# A nanobody against dynein light chain

The target was dynein light chain from Panagrolaimomorpha: MENKNVAAGADSDAQDTSKSRKVSIKASEMSVEMMEKAVLLADEAMQKYNDDGDIAQHIKNGFDLMCPPWHCVVGRKFSSLITHEHGYFLYFFIGKLACVLFKARD

The starting nanobody, numbered sequentially along its chain: QVQLVESGGGLVQTGDSLRLSCAASGRTFSIKQMGWFRQAPGKERELVAAIVVADGETYYADFAKGRFTISRDNAKNMLYLRMSSLKPEDTAVYYCAAARYLFEPEYPEHYRYWGQGTQVTVSS

In silico complex, binder last:
């Protein structure tokens, strides 16, 4: 399960059950409503795409409908240090996928 | 869009048991997790227990383990908290809460819907 370890961790995701994925909020400056929107977009993207880049694009596209531009990072193994606009930062896991969503400072 | 109504609070003596109820109505199909919180005067609202709607997985605050039981009646859209071995420090307003996503259960800011609360007073 070297590069196939992703497949073992994805078995529950691949079953297409009606169960909601668990969400872990690691850091948030956003309201529960905004967090719900991010999770909805992430869940939609995970049903449509396997590629983390496509997932990030889907989340960004959804958020760019209001107060663009947003930035989104999606992956399973990364470190980041981000300078962002106060009030516009969310770092969460949906299942095993890490997502960072923010607006850059002017 | 979802309304939550608590009942069953009251004045009891140390050592008594009490069952709180929460009736959920409206668009309840959107609810994925429910919880009981409590708030004593001058203190912050804290989780007592939470339950995942789909599979019944539960989470308890340390003070509740062994004394309190959360349960849900799917057919009636009712959430319950059975409290036993009550102590004066359990005196608080108890709130029913519901979330649309499975965020960490212990944080009040993760819950979208709240009841108005029911008072529980435990005399020594």

All structures described here, and every gain, loss or lack of change in binding, were estimated by computation rather than measured.

## CDR3 along the target's strand and helix

The first step, F103->V/E109->Q in the binder's CDR3, came out behind in the prediction. F103 had reached from the target's strand residues V23 and I25 to M35, E36 and V39 on the helix, whereas valine only grazed V23. Position 109 stayed at the fringe of target V32 and M35 in either form. The smaller side chain at 103 probably left a largely hydrophobic patch uncovered, although the two substitutions were not tested separately.

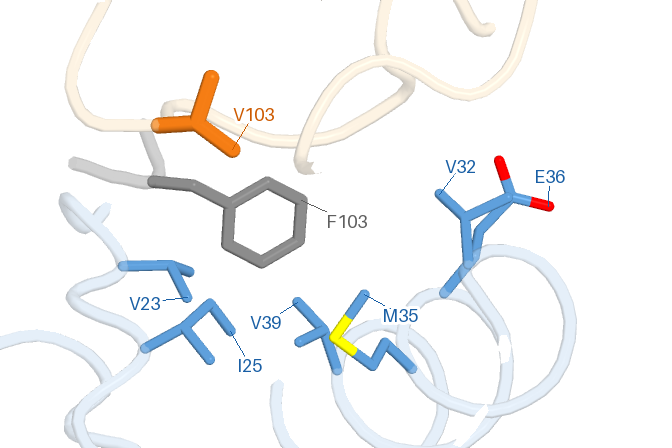
F103->V near target V23, I25, M35 and V39, with the old side chain gray, the new one orange and the target's residues blue. Here and below, any dashes link polar atoms that lie close in one sampled model; a bond that most other predictions lack is treated as absent in the text.

With F103->R/E109->W/H110->V, predicted binding was far weaker, and the binder could not be placed reliably on the target. In the parent sequence, F103 had covered the patch between strand and helix, and H110 had rested against target I25. A charged arginine plausibly suited that patch poorly, but the other substitutions may have contributed.

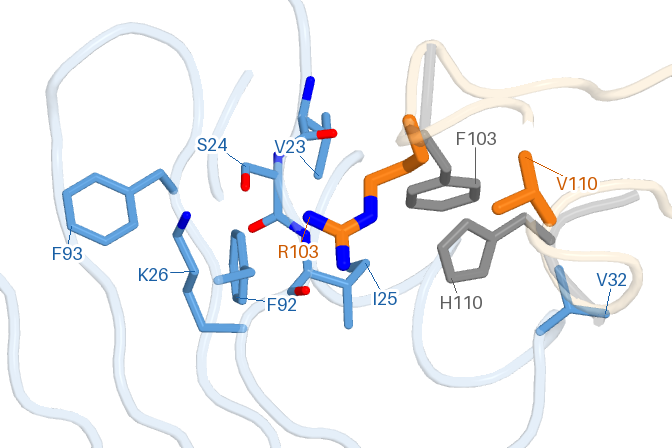
F103->R and H110->V near target V23, I25 and V32, with the variant laid onto the earlier design's pose.

K32->R/E104->D left the prediction about level, so the parent sequence stayed. In CDR1, the binder's residue 32 traded contact with target S20 for T17. The shorter aspartate at 104 kept the hydrogen bond to target S24 and gave up the contacts with I25, while its backbone bonded to that of V23. These looked like exchanges of similar worth.

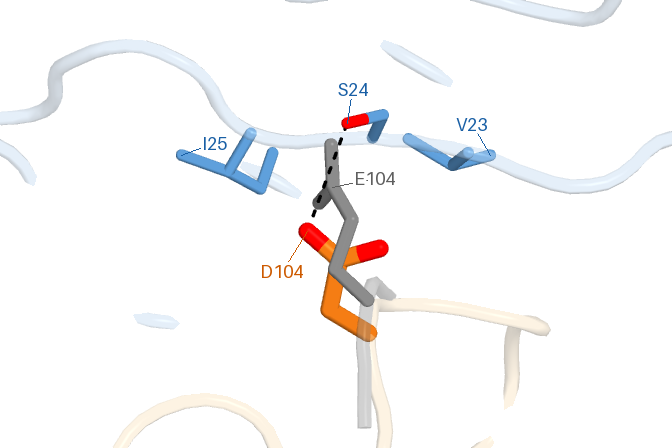
E104->D beside target V23, S24 and I25.

V52->I/A54->S/E104->P weakened predicted binding. In CDR2, I52 only brushed target K22, and S54 found no stable partner. E104 had hydrogen-bonded to target S24 and to the backbone of I25, but proline made only glancing contact with the strand. Proline has neither a polar side chain nor a backbone NH, so the lost bonds were the likeliest cause.

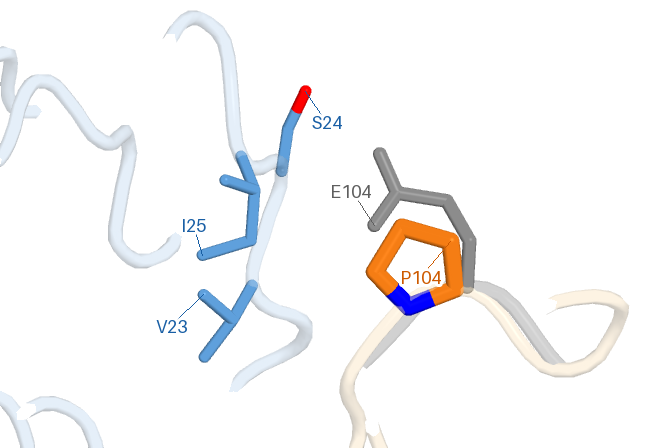
E104->P beside target V23, S24 and I25, with the old binder laid onto the new pose.

## Between the target's loop and its acidic residues

K32->R/L102->R/F103->Y came out ahead in the prediction and became the parent sequence. The binder's R32 left target S20 to form a salt bridge with D43, lie against K19 and hydrogen-bond to the backbone of S18. R102 preserved leucine's backbone bond to target V23 and added a bond to the S20 backbone and packing against R21, despite the nearby positive charge of K22. Y103 kept a ring on V23 and I25 while hydrogen-bonding to E36.

These gains apparently outweighed the loss of the salt bridge from binder E57 to target K22. No single substitution could be credited, and K32->R had made no such bridge to D43 when paired with E104->D.

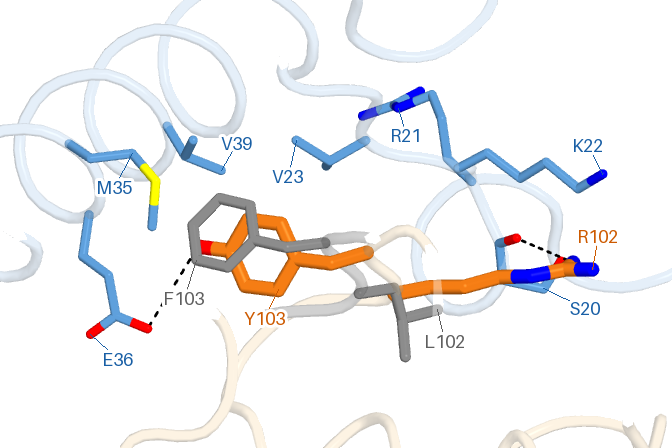
F103->Y and L102->R among target S20, R21, K22, V23 and E36.

Predicted binding fell with A54->R/Y103->F. Phenylalanine regained its broad packing but could not hydrogen-bond to target E36. A54 had touched target K19, whereas R54 only skimmed T17 and S18, perhaps because its charge was unwelcome beside a lysine. The pose shifted and binder R32 lost its bridge to D43, so the drop could not be assigned to the missing hydroxyl alone.

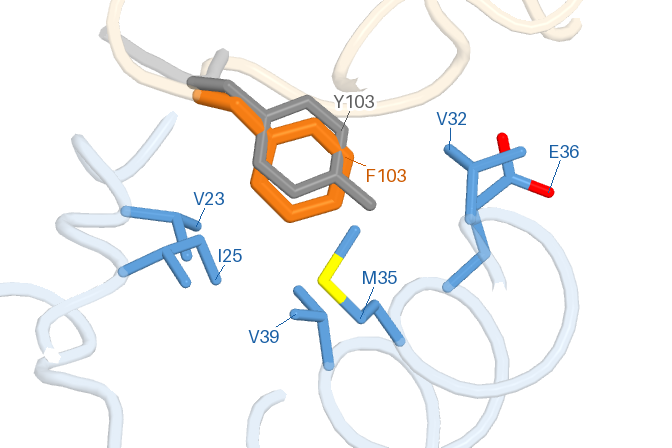
Y103->F near target V23, I25, M35, E36 and V39, with the old binder laid onto the new pose.

The single substitution D55->M came out behind in the prediction. Aspartate had lightly touched target Q15 and S20, and methionine packed more closely on S20, but elsewhere binder Y103 lost its hydrogen bond to E36. A hydrophobic side chain may have had little to gain beside this polar loop, though the local contacts did not explain the decline.

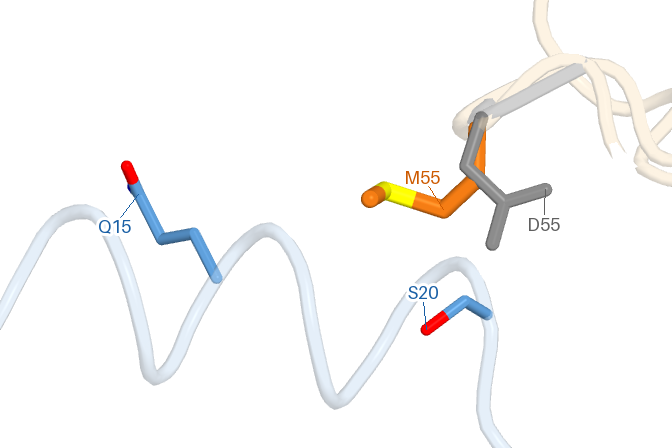
D55->M beside target Q15 and S20.

For A54->Y/Y101->F, predicted binding was stronger, and both substitutions were carried forward. Y54 lay against target K19, as alanine had, and F101 kept tyrosine's contacts with V39, L40 and D43. Binder D55 also settled against S20. Since the partners hardly changed, the explanation remained tentative: a ring at 54 could cover more of the lysine's hydrocarbon chain, and phenylalanine might better suit V39 and L40.

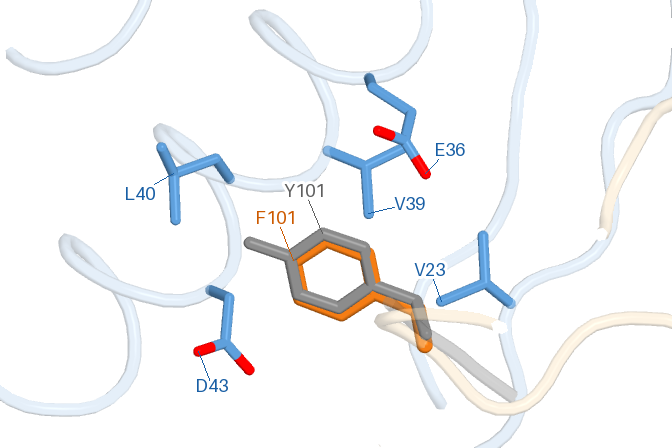
Y101->F near target V39, L40 and D43.

Y103->K, made alone, fell far behind in the prediction and yielded no dependable binding pose. The tyrosine ring had rested on target V23 and I25. Lysine might have seemed a partner for nearby E36, but it put a flexible, charged chain in place of that ring. Together with the valine and arginine variants, this suggested that position 103 needed a broad, uncharged surface.

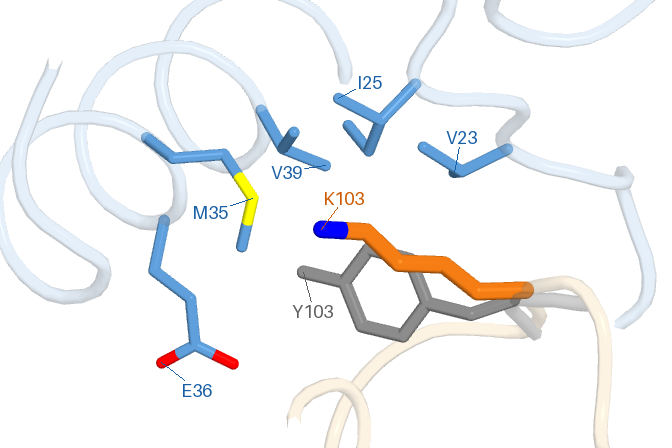
Y103->K near target V23, I25 and E36, with the variant laid onto the earlier design's pose.

## Around target K19 and D43

Restoring the binder's original lysine with R32->K made predicted binding much weaker. Arginine had both packed on target K19 and formed the salt bridge to D43, while lysine made only faint contact with D43. Binder D55 also came away from S20. This step isolated position 32 and showed that positive charge alone was insufficient in this parent sequence. Arginine's longer reach and flat guanidinium group probably let it serve both partners.

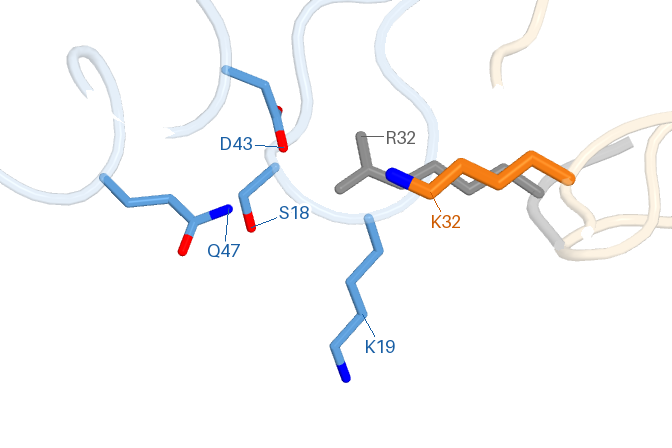
R32->K near target K19 and D43.

R32->D/Y54->V also came out far behind in the prediction. D32 hydrogen-bonded to target S20, but an acidic side chain could not replace the bridge to D43. V54 still touched K19. The binder's hold on the loop loosened elsewhere, as D55 left S20 and R102 lost its S20 bond and R21 contact. The charge reversal was the likelier cause, though valine may have added to it.

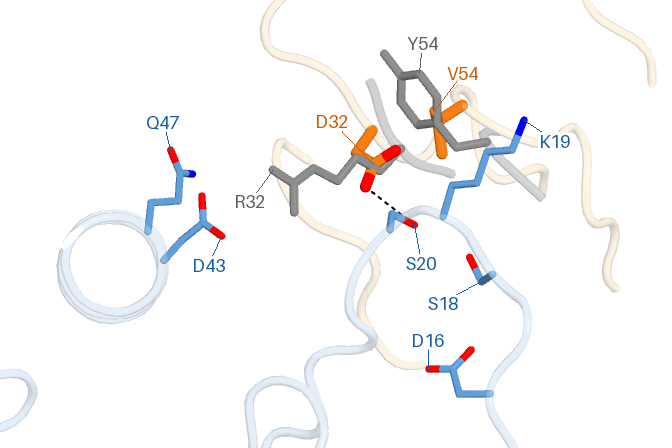
R32->D and Y54->V near target K19, S20 and D43.

## The two flanks of the interface

H110->Y strengthened predicted binding and joined the parent sequence. By this stage the histidine had only slight contact with target I25, whereas tyrosine packed on both I25 and M35. As the only substitution, it earned the credit. Its larger ring presumably extended the coverage of the hydrophobic patch that binder Y103 already occupied.

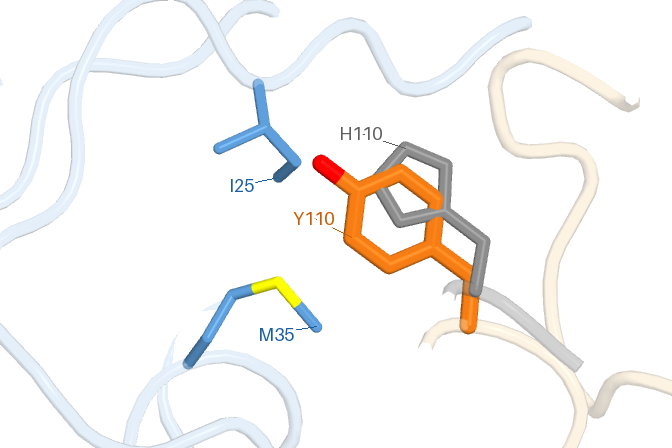
H110->Y beside target I25 and M35.

A large drop in predicted binding followed R32->H/Y54->N. Neither new residue kept a stable contact with the target, so the D43 salt bridge and the packing of both positions on K19 disappeared, and the pose shifted. Histidine is shorter than arginine and usually uncharged, while asparagine offers little nonpolar surface, which could explain why neither held on.

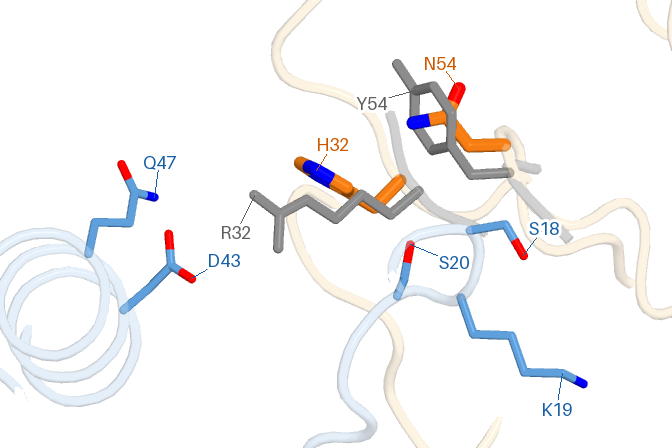
R32->H and Y54->N near target K19, S20 and D43.

R32->H/F101->W left the binder far behind its parent sequence in the prediction. This time H32 touched target K19, but it again made no bridge to D43. W101 retained the contacts with V39, L40 and D43 and lost the one with E36. Because every replacement of R32 had fared badly, this step said little about tryptophan itself.

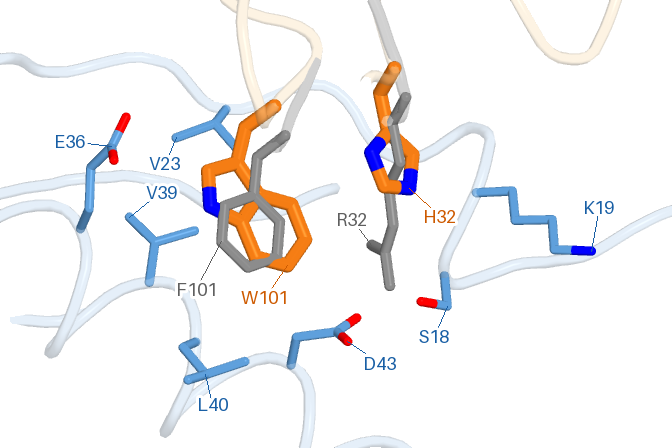
F101->W and R32->H near target K19, V39, L40 and D43.

With Y54->I alone, predicted binding was weaker. Isoleucine packed on target S20 instead of K19, binder D55 lost its own contact with S20, and the salt bridge from binder R100 to target E36 disappeared. Hydrophobicity alone was therefore not enough at 54. The flat tyrosine ring probably fitted along K19 better than a branched side chain did.

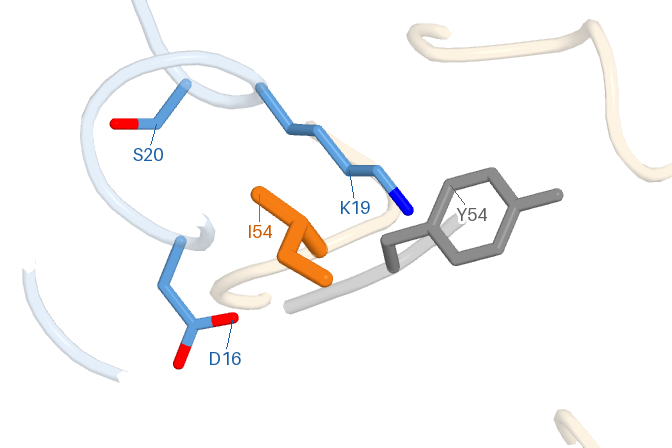
Y54->I near target K19 and S20.

Y54->R/E109->Y came out well behind in the prediction, by a large margin. Y109 kept glutamate's packing on target V32 and added a hydrogen bond to its backbone. However, R54 found no lasting partner, binder R32 lost contact with K19, and the pose shifted, as it had in the earlier variant with arginine at 54. Repulsion from the target's basic loop was a plausible cause, leaving the value of Y109 unresolved.

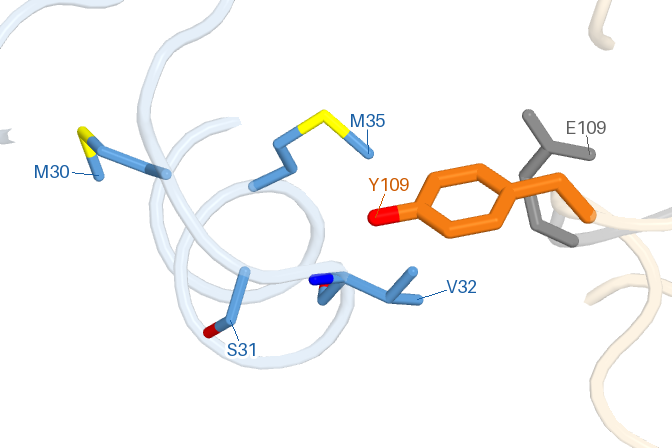
E109->Y near target V32 and M35.

## The assembled interface

The best design overall carried K32->R/A54->Y/Y101->F/L102->R/F103->Y/H110->Y. Its predicted binding was far stronger than that of the starting nanobody, and its interface was modelled with confidence.

Its sequence was: QVQLVESGGGLVQTGDSLRLSCAASGRTFSIRQMGWFRQAPGKERELVAAIVVYDGETYYADFAKGRFTISRDNAKNMLYLRMSSLKPEDTAVYYCAAARFRYEPEYPEYYRYWGQGTQVTVSS

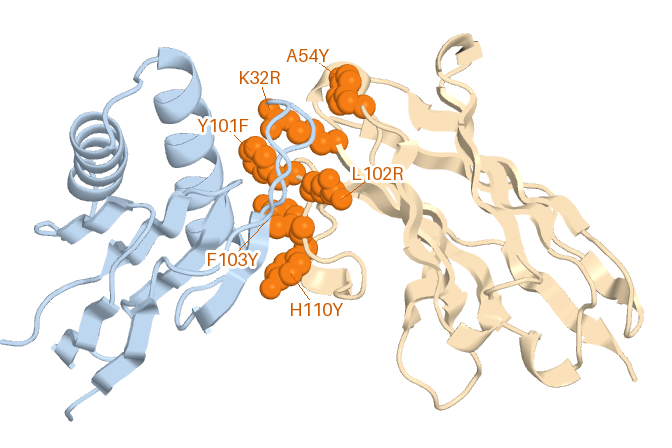
The whole final complex, with the target pale blue, the binder pale orange and the side chains that differ from the start shown as orange spheres.

The predictions favored aromatic cover for the target's hydrophobic surface. Binder Y103 sat on V23, I25 and M35 while hydrogen-bonding to E36, Y110 extended the cover over I25 and M35, and F101 lay on the helix at V39 and L40.

Around those rings, they favored well-placed polar groups. Arginine at binder position 32 bridged to target D43 and, with tyrosine at 54, packed on K19. R102 followed the target's loop and bonded to the backbone of V23, while an acidic residue at 104 hydrogen-bonded to S24. Binder R100 and R112 formed salt bridges with E36, although neither position was varied.

The predictions argued most clearly against lysine at 103 or any replacement tried for R32, even lysine. Isoleucine at 54 and methionine at 55 were also unfavorable on their own. Valine or arginine at 103, arginine at 54 and proline at 104 appeared only alongside other substitutions, so the case for avoiding them was less direct.